# Tuning a nanobody against a DUF1330 protein

The target is a DUF1330 domain-containing protein, and this sequence may be just one domain of it.

Target: MKAYWITRCHVHNADEYAEYVSLAGPAITGHGGKFLVRGGAQVELEGGPYERTVLVEFNSMEEANACYHSVEYKNALAFSENSSNRHVVLVEGVE

The binder is a nanobody of 126 residues.

Starting design: QVQLVESGGGLVQAGGSLRLSCAASGNIPRIYTMGWYRQTPGSQRELVATIVMDRRRPAGNTNYVDSVKGRFTISGDNAKNTVYLQMSSLKPEDTAVYYCNLEQFGKETLGEYEYWGQGTQVTVSS

Computed backbone of the complex, before any changes:
């Protein structure tokens, strides 16, 4: 079963969040993540503001979970903690 | 808005070495990620190595695919916006087109943008 990493993000310190992004991208790709959405233009229909959305596909929940708890990703997380508010989920896909 | 110029590919015998370079120019932010990907016919483009570039500190925070660890080294020259891939102990399975990549975060749009070089062929003969 494919797994999906979904981030809905409100950024209030873009300089610090850029450091998170620079570290998180390689960490995710290095753990087998395939970015399908990377903060592309969006229309917020309900709720918000969560103006940035990321969608990553993994081959399994196990790989996605390993990525999130990896040293590489945890190093990135330090830069998102005070720069943003995020809702981050791992969810199993239909295939 | 960003251009990537690659060099250093070619033909080499197994066990040999090559050094790829990629210079970025244009509207480049303070912090961004550069790297190398490779592709063989009929396959998806595969990550090889990445490095975080930052004009305020030395380039670092490297990442490698397992198949090249210990053999390839990525490094950066922040003053020139240039990255290098030193490839050693080359194997025939390293034969591919190598693409330079640059990824940046847009502080106004909060989106990410990526740019690709045109690719350079690396051929490792047995």
């Amino acid at each position: 079963m494919k797994a999906y990493w979904i981030t809905r993000c409100h950024v209030h310190n873009a300089d610090e969040y850029a450091e998170y992004v620079s570290l998180a991208g390689p960490a995710i790709t290095g753990h087998g993540g395939k970015f399908l959405v990377r903060g592309g233009a969006q229309v917020e229909l309900e709720g918000g503001p969560y103006e940035r959305t990321v969608l990553v596909e993994f081959n399994s929940m196990e790989e996605a979970n390993a990525c999130y708890h990896s040293v590489e990703y945890k190093n990135a997380l330090a830069f998102s903690e005070n720069s943003s508010n995020r809702h981050v989920v791992l969810v199993e896909g239909v295939e | 808005q960003v251009q990537l110029v690659e060099s250093g590919g070619g033909l080499v015998q197994a066990g040999g070495s090559l050094r790829l370079s990629c210079a970025a120019s244009g509207n480049i932010p303070r912090i961004y990620t550069m790297g190398w990907y490779r592709q063989t016919p009929g396959s998806q483009r595969e990550l090889v190595a990445t490095i975080v570039m930052d004009r305020r500190r030395p380039a670092g925070n490297t990442n490698y695919v397992d198949s090249v660890k210990g053999r390839f080294t990525i490094s950066g020259d922040n003053a020139k916006n240039t990255v290098y891939l030193q490839m050693s102990s080359l194997k025939p399975e390293d034969t591919a087109v190598y693409y330079c990549n640059l990824e940046q975060f847009g502080k106004e749009t909060l989106g990410e943008y990526e740019y690709w070089g045109q690719g350079t062929q690396v051929t490792v003969s047995s």

Numbering runs sequentially along each chain, without an antibody scheme. The target's site combines a helical face, from Ala14 to Gly30, with strand residues Val11, Arg38, Glu51 and Arg52 and the loop from Gly39 to Ala41. The helical face offers acids and small hydrophobic side chains, while the two arginines supply positive charge.

All structures and binding effects here are computed estimates that experiments would have to confirm. Each trial changes nanobody residues in the parent sequence, the best design up to that point.

## Trial 1: Thr33 to Val, Arg57 to Phe, Leu110 to Pro

Thr33 in CDR1 hydrogen-bonds to the backbone of target Ser22, and Arg57 in CDR2 pairs with target Glu19. Leu110 in CDR3 rests on target Val11 and Glu51, its backbone bonding to Arg52. At first pass, these changes seem to hurt predicted binding. No reliable pose emerges. Phenylalanine cannot form a salt bridge, and proline may distort the loop.

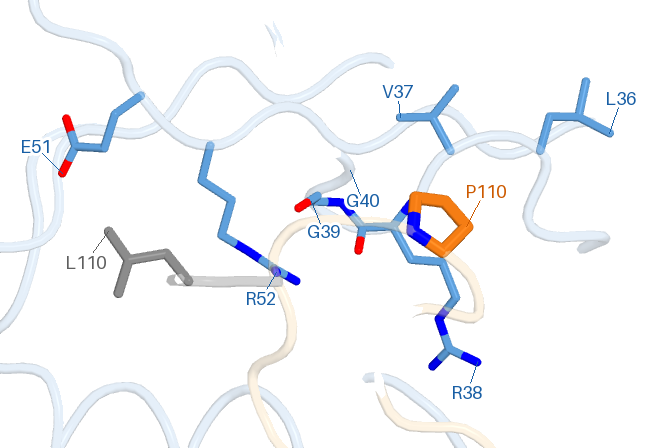
Leu110 to Pro, overlaid on the parent's pose near target Glu51 and Arg52, with the old side chain gray, the new one orange and target residues blue. Dashes in these pictures mark polar contacts in a single prediction; the discussion ignores those that don't recur across predictions.

## Trial 2: Ile31 to Trp, Glu112 to Arg

Ile31 in CDR1 lies against target Glu19 and Ser22. Glu112 in CDR3 touches target Val21, forms salt bridges with Arg38 and Arg52, and bonds backbone to backbone with Arg38. With these changes included, the binder is expected to underperform the parent sequence. Its placement is uncertain, but an arginine facing two arginines plausibly brings repulsion.

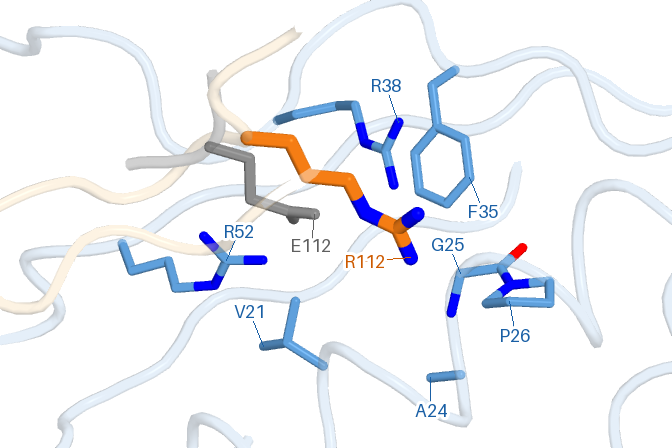
Glu112 to Arg, overlaid on the parent's pose near target Arg38 and Arg52.

## Trial 3: Ile31 to Asn, Lys107 to Tyr, Glu112 to Gln

Lys107 in CDR3 touches target Ala14 and pairs with Asp15, while Ile31 meets the helix and Glu112 the arginines. For this combination, the model expects binding to fall. There is no dependable pose, and the loss could reflect either the removed charges or the more polar residue 31.

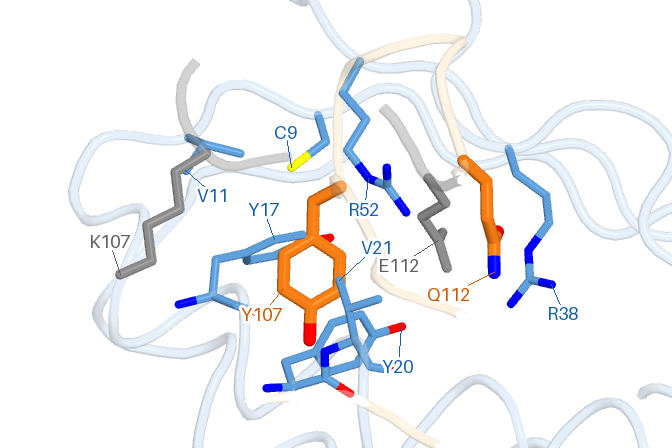
Lys107 to Tyr and Glu112 to Gln, overlaid on the parent's pose near target Tyr17, Arg38 and Arg52.

## Trial 4: Arg30 to Asn, Arg57 to Lys, Glu112 to Gln

Arg30 in CDR1 and Arg57 both pair with target Glu19, and Glu112 with the target arginines. These changes make for a roughly unchanged binder in the prediction, so the parent sequence stays. Asn30 and Lys57 make no lasting contact, and Gln112 only leans on target Arg38. Binder Arg56 picks up Glu19, perhaps compensating.

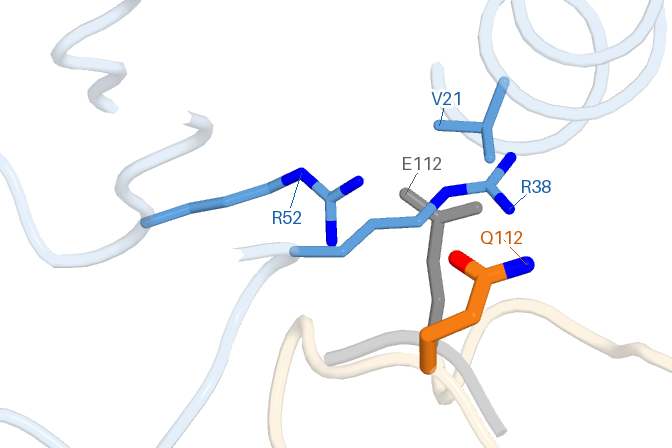
Glu112 to Gln beside target Val21, Arg38 and Arg52.

## Trial 5: Ile31 to Leu, Lys107 to Ala, Leu110 to Arg

Consider Ile31 against target Ser22, Lys107 paired with target Asp15, and Leu110 on target Val11. Changing all three is predicted to hurt binding. The complex is poorly defined, though burying Arg110 near target Arg52 could be costly.

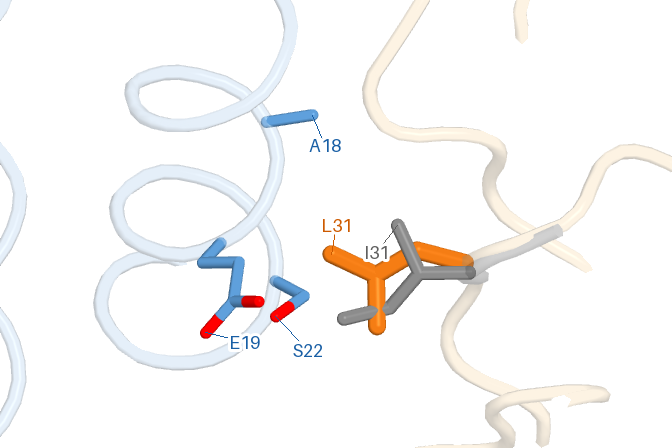
Ile31 to Leu, overlaid on the parent's pose near target Ala18, Glu19 and Ser22.

## Trial 6: Phe105 to Val, Leu110 to Thr

Phe105 in CDR3 sits among target Tyr17, Ala18, Val21 and Arg52, and Leu110 covers target Val11. When both change, modelled contact with the target weakens. No convincing pose forms, possibly because the smaller side chains leave hydrophobic surface uncovered.

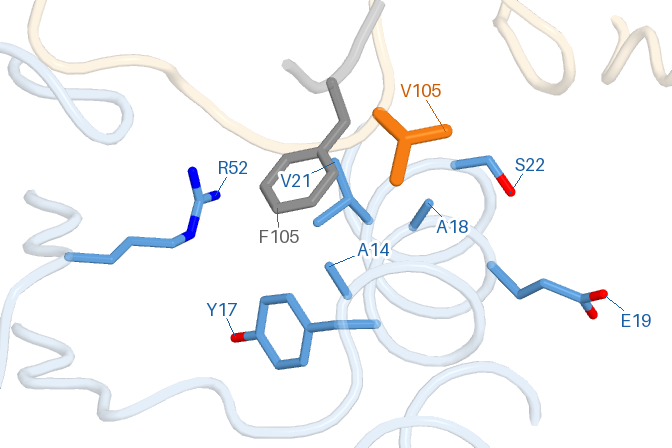
Phe105 to Val, overlaid on the parent's pose near target Tyr17, Ala18 and Val21.

## Trial 7: Ile31 to Val, Thr50 to Val, Gly111 to Asn

Ile31 touches target Glu19 and Ser22, Thr50 in CDR2 meets target Pro26, and Gly111 in CDR3 grazes target Arg38, Gly39 and Arg52. On a quick look, the set seems to reduce predicted binding. Without a trustworthy pose, the contacts cannot explain why.

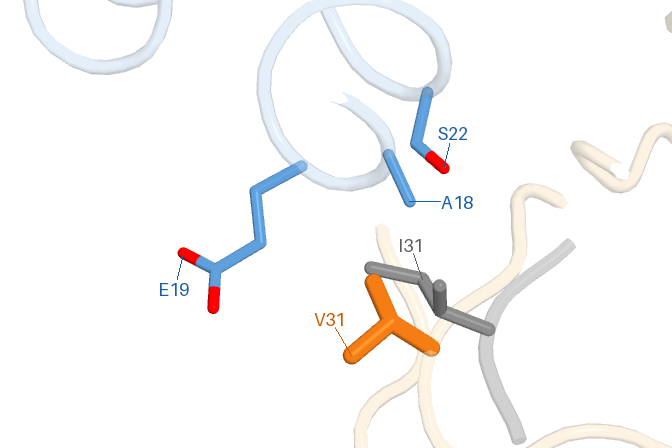
Ile31 to Val beside target Ala18, Glu19 and Ser22.

## Trial 8: Phe105 to Gln, Thr109 to Ser

Phe105 lies against target Tyr17 and Val21, whereas Thr109 in CDR3 has no persistent contact. Carrying this pair, the binder should trail the parent sequence, by the computation. The pose is unresolved, and polar glutamine is probably a poor substitute for the ring.

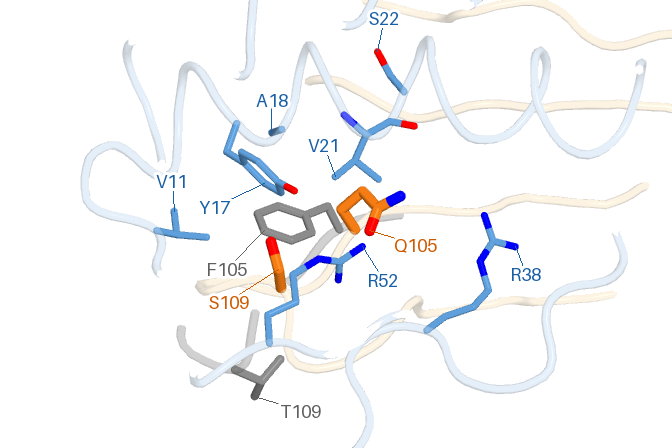
Phe105 to Gln and Thr109 to Ser, overlaid on the parent's pose near target Tyr17 and Val21.

## Trial 9: Val52 to Trp, Leu110 to Trp

Binder Val52 in CDR2 touches target Ser22, and Leu110 touches target Val11 and Glu51. For the two tryptophans, the model expects binding to drop. It finds no secure placement, and either bulky ring might crowd its site.

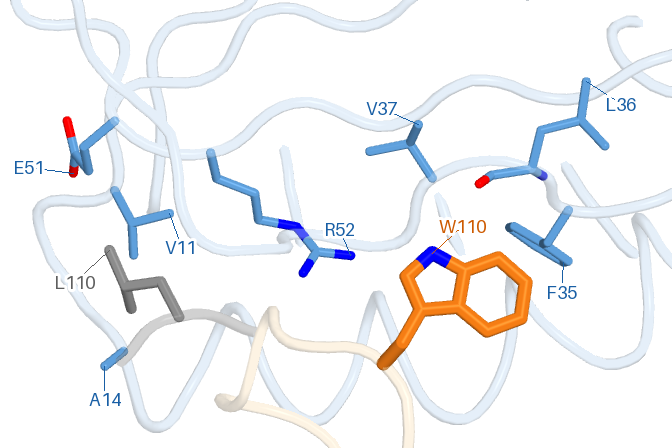
Leu110 to Trp, overlaid on the parent's pose near target Val11, Glu51 and Arg52.

## Trial 10: Arg30 to His, Phe105 to Lys

Arg30 pairs with target Glu19, and Phe105 covers the patch around target Val21. Against the target, these changes make for a worse predicted binder. The pose is doubtful. Since trial 4 tolerates losing Arg30, the likelier cause is a charge on that greasy patch.

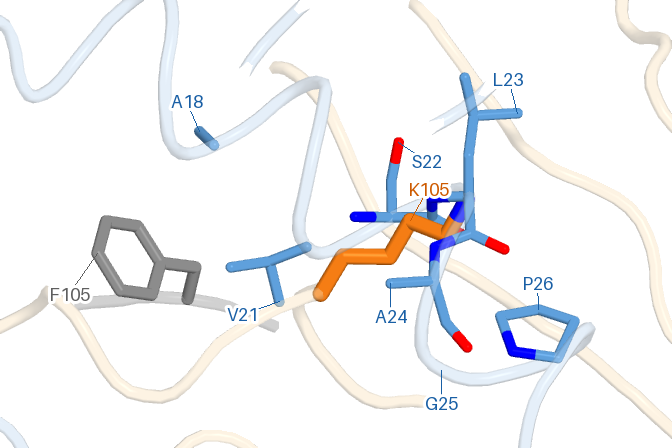
Phe105 to Lys, overlaid on the parent's pose near target Ala18, Val21 and Ser22.

## Trial 11: Tyr32 to Val, Thr109 to Ser, Gly111 to Asp

Take Tyr32 in CDR1 and Thr109, neither in regular contact, and Gly111, which skims target Gly39. Changing them hurts computed binding. No clear pose results, and the original contacts offer no explanation.

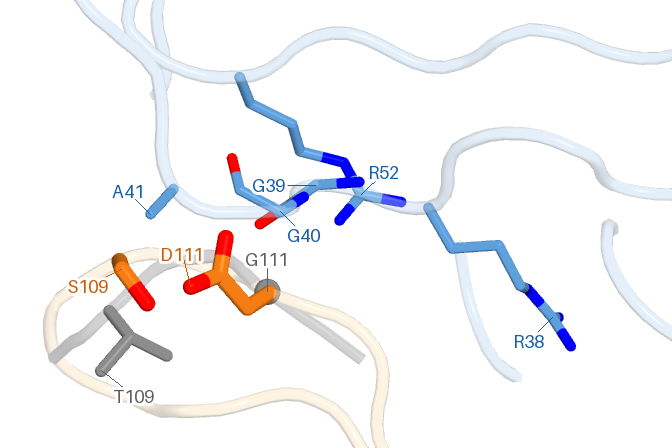
Gly111 to Asp and Thr109 to Ser, overlaid on the parent's pose near target Arg38 and Gly39.

## Trial 12: Phe105 to Ile, Thr109 to Ser

Phe105 spans target Tyr17, Val21 and Arg52, while Thr109 stays clear. With these changes applied, the interaction is expected to weaken. The pose is again unreliable. Isoleucine is hydrophobic too, so shape may matter, although Ser109 could contribute.

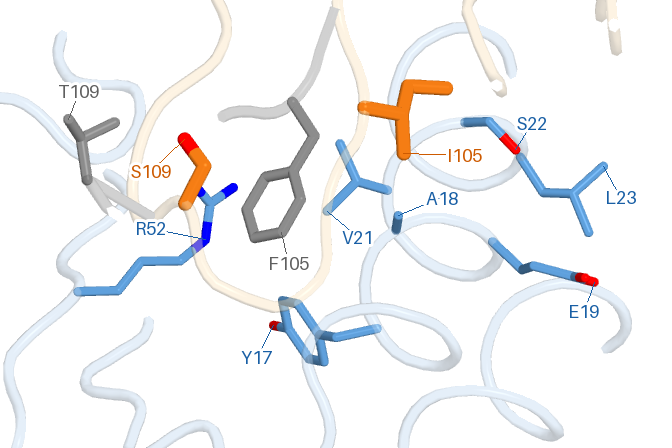
Phe105 to Ile and Thr109 to Ser, overlaid on the parent's pose near target Tyr17 and Val21.

## Trial 13: Ile31 to Thr, Phe105 to Tyr, Glu112 to Gln

Ile31 and Phe105 lie along the target helix, and Glu112 pairs with the target arginines. The first impression is that these changes hurt predicted binding. No firm pose appears. Trial 4 tolerates Gln112, which tentatively points to the hydroxyls added at 31 and 105.

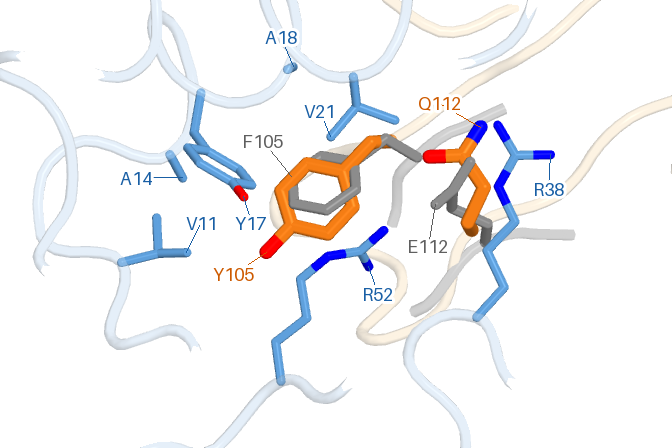
Phe105 to Tyr and Glu112 to Gln beside target Tyr17, Val21, Arg38 and Arg52.

## Trial 14: Thr33 to Ser, Glu112 to Leu

Thr33 bonds to target Ser22, and Glu112 to target Arg38 and Arg52. With this pair included, the binder is predicted to track the parent sequence closely, and the parent stays. The pose is uncertain, so this only weakly suggests that the acid is dispensable.

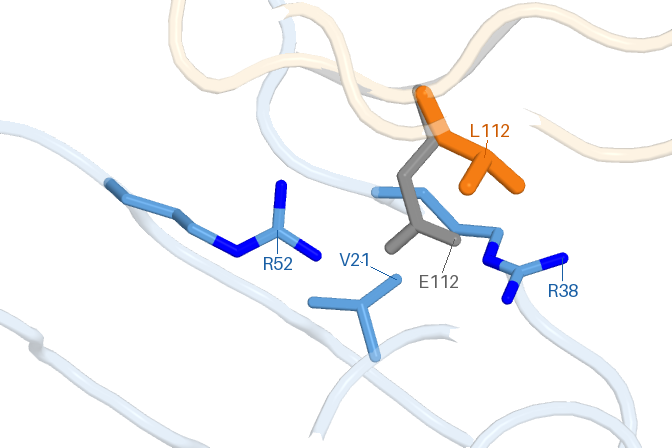
Glu112 to Leu beside target Val21, Arg38 and Arg52.

## Trial 15: Thr33 to Val, Arg57 to Lys, Gly111 to Arg

Thr33 bonds to target Ser22, Arg57 pairs with target Glu19, and Gly111 only brushes the target around Gly39. For these changes, the model expects binding to rise sharply, and all three enter the parent sequence.

Val33 trades the hydrogen bond for packing against target Ser22 and Pro26, Lys57 keeps the salt bridge, and Arg111 lies on target Gly39. Closer packing at both ends of the site may explain the gain. No change earns sole credit, and Val33 and Lys57 each appear earlier in combinations that bring no improvement.

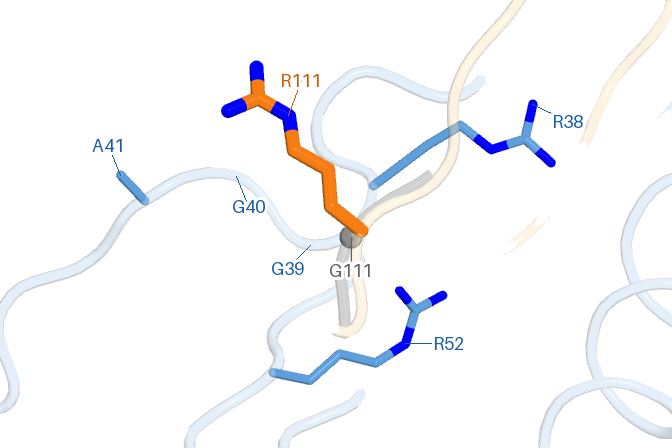
Gly111 to Arg beside target Arg38, Gly39 and Gly40.

## Trial 16: Tyr32 to Arg, Phe105 to Leu, Lys107 to Gln

Tyr32 has no stable contact, Phe105 covers target Tyr17 and Val21, and Lys107 pairs with target Asp15. Together, the changes make for a far worse predicted binder. No credible pose remains, and losing the ring is again a plausible cause.

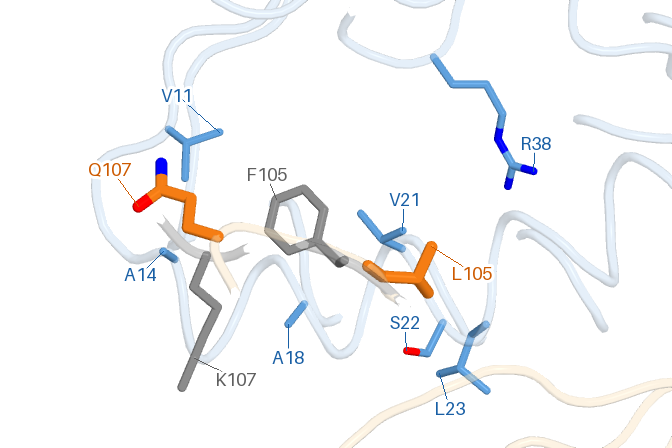
Phe105 to Leu and Lys107 to Gln, overlaid on the parent's pose near target Ala14, Ala18 and Val21.

## Trial 17: Arg55 to Lys, Glu112 to Asp

Now consider Arg55 in CDR2, which has no sustained contact, and Glu112, which touches target Val21 and pairs with both arginines. Changing them helps predicted binding, and both are carried forward.

Lys55 stays clear. Asp112 gives up target Val21 but retains the salt bridges and the backbone bond to Arg38, while framework Leu47 loses target Thr29. The shorter acid may hold its partners with less flexibility, though no new contact accounts for the gain.

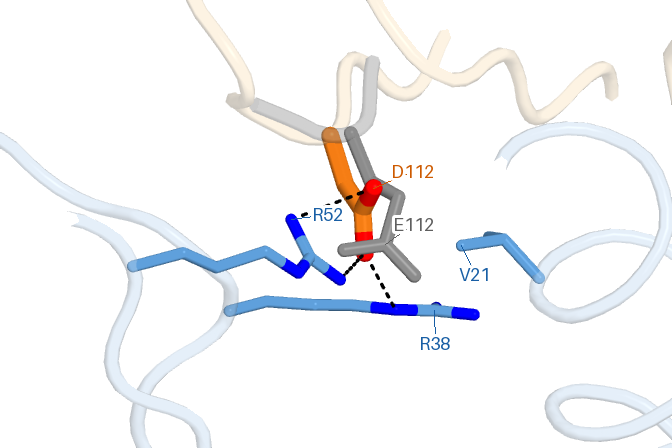
Glu112 to Asp beside target Val21, Arg38 and Arg52.

## Trial 18: Arg56 to Ser, Lys107 to Val

Arg56 in CDR2 just reaches target Glu19, and Lys107 touches target Ala14 and pairs with Asp15. When these changes are applied, binding is expected to strengthen, and both join the parent sequence.

Ser56 makes no lasting contact, and Val107 keeps only target Ala14. Lys57, whose bridge to target Glu19 has lapsed in the parent, regains it as Arg30 lets go. Compact valine may suit Ala14, or fewer positive charges may let Lys57 settle.

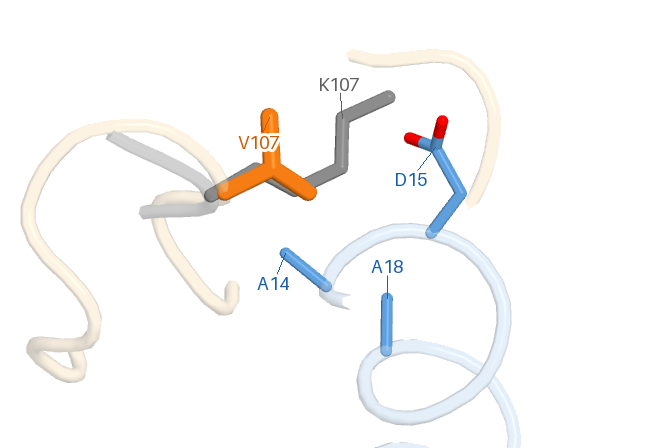
Lys107 to Val beside target Ala14, Asp15 and Ala18.

## Trial 19: Val33 to Pro, Lys57 to Arg, Leu110 to Tyr

Val33 rests on target Ser22 and Pro26, Lys57 pairs with target Glu19, and Leu110 meets target Val11, Glu51 and Arg52. On a quick pass, these changes seem to hurt predicted binding, so the parent sequence stays.

Each new residue keeps its predecessor's contacts. Binder Ile31 leaves target Ala18 and gains a backbone bond to Ser22, binder Val52 shifts from target Ser22 to Leu23, and binder Glu114 pairs with target Arg38. These shifts do not clearly explain the loss.

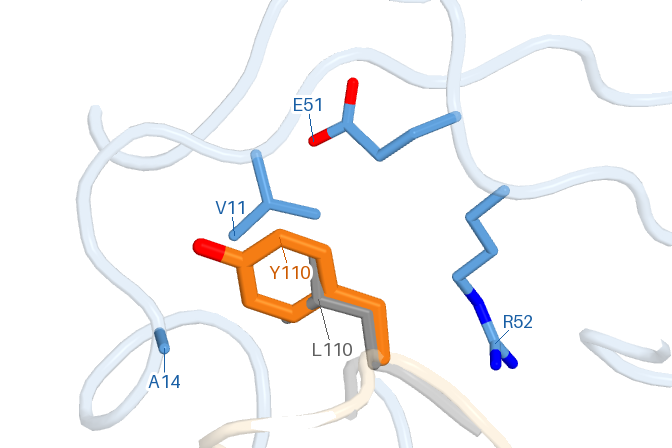
Leu110 to Tyr beside target Val11, Glu51 and Arg52.

## What this target wants from a binder

The best design comes from trial 18 and carries Val33, Lys55, Ser56, Lys57, Val107, Arg111 and Asp112. Its predicted binding is far better than the starting design's, with moderate confidence in the interface.

Final design: QVQLVESGGGLVQAGGSLRLSCAASGNIPRIYVMGWYRQTPGSQRELVATIVMDKSKPAGNTNYVDSVKGRFTISGDNAKNTVYLQMSSLKPEDTAVYYCNLEQFGVETLRDYEYWGQGTQVTVSS

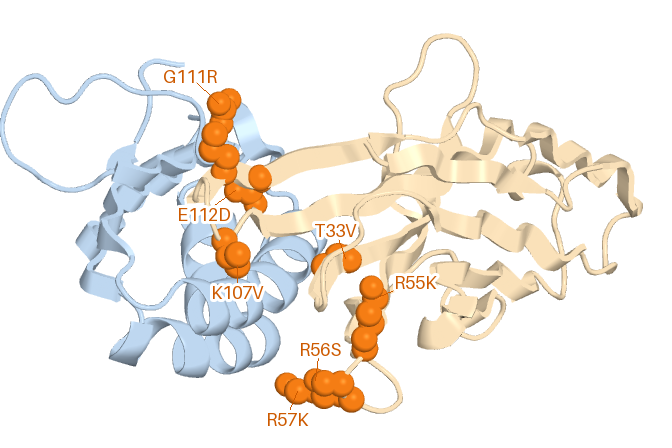
The final complex, with the target pale blue, the binder pale orange and side chains that differ from the start as orange spheres.

The predictions favor close hydrophobic packing along the target's helical face: binder Phe105 on Tyr17, Ala18 and Val21, Ile31 on Ala18, Glu19 and Ser22, Val33 on Ser22 and Pro26, and Val107 on Ala14. At the strands and loop, they favor binder Leu110 on Val11 and Glu51, with Arg111 against Gly39.

The preferred charges are binder Lys57 opposite target Glu19, Asp112 opposite target Arg38 and Arg52, and Glu103 opposite Arg38. Salt bridges from binder positions 30 and 107 appear expendable. Binder Asp54 remains close to target Glu19, a possible repulsion left untested.

The predictions argue against replacing Ile31, Phe105 or Leu110, since every variant that does so fares worse, even with similar side chains. A positive charge at 112 also looks unfavorable. Because every trial combines changes, these preferences are inferences from combinations rather than isolated effects.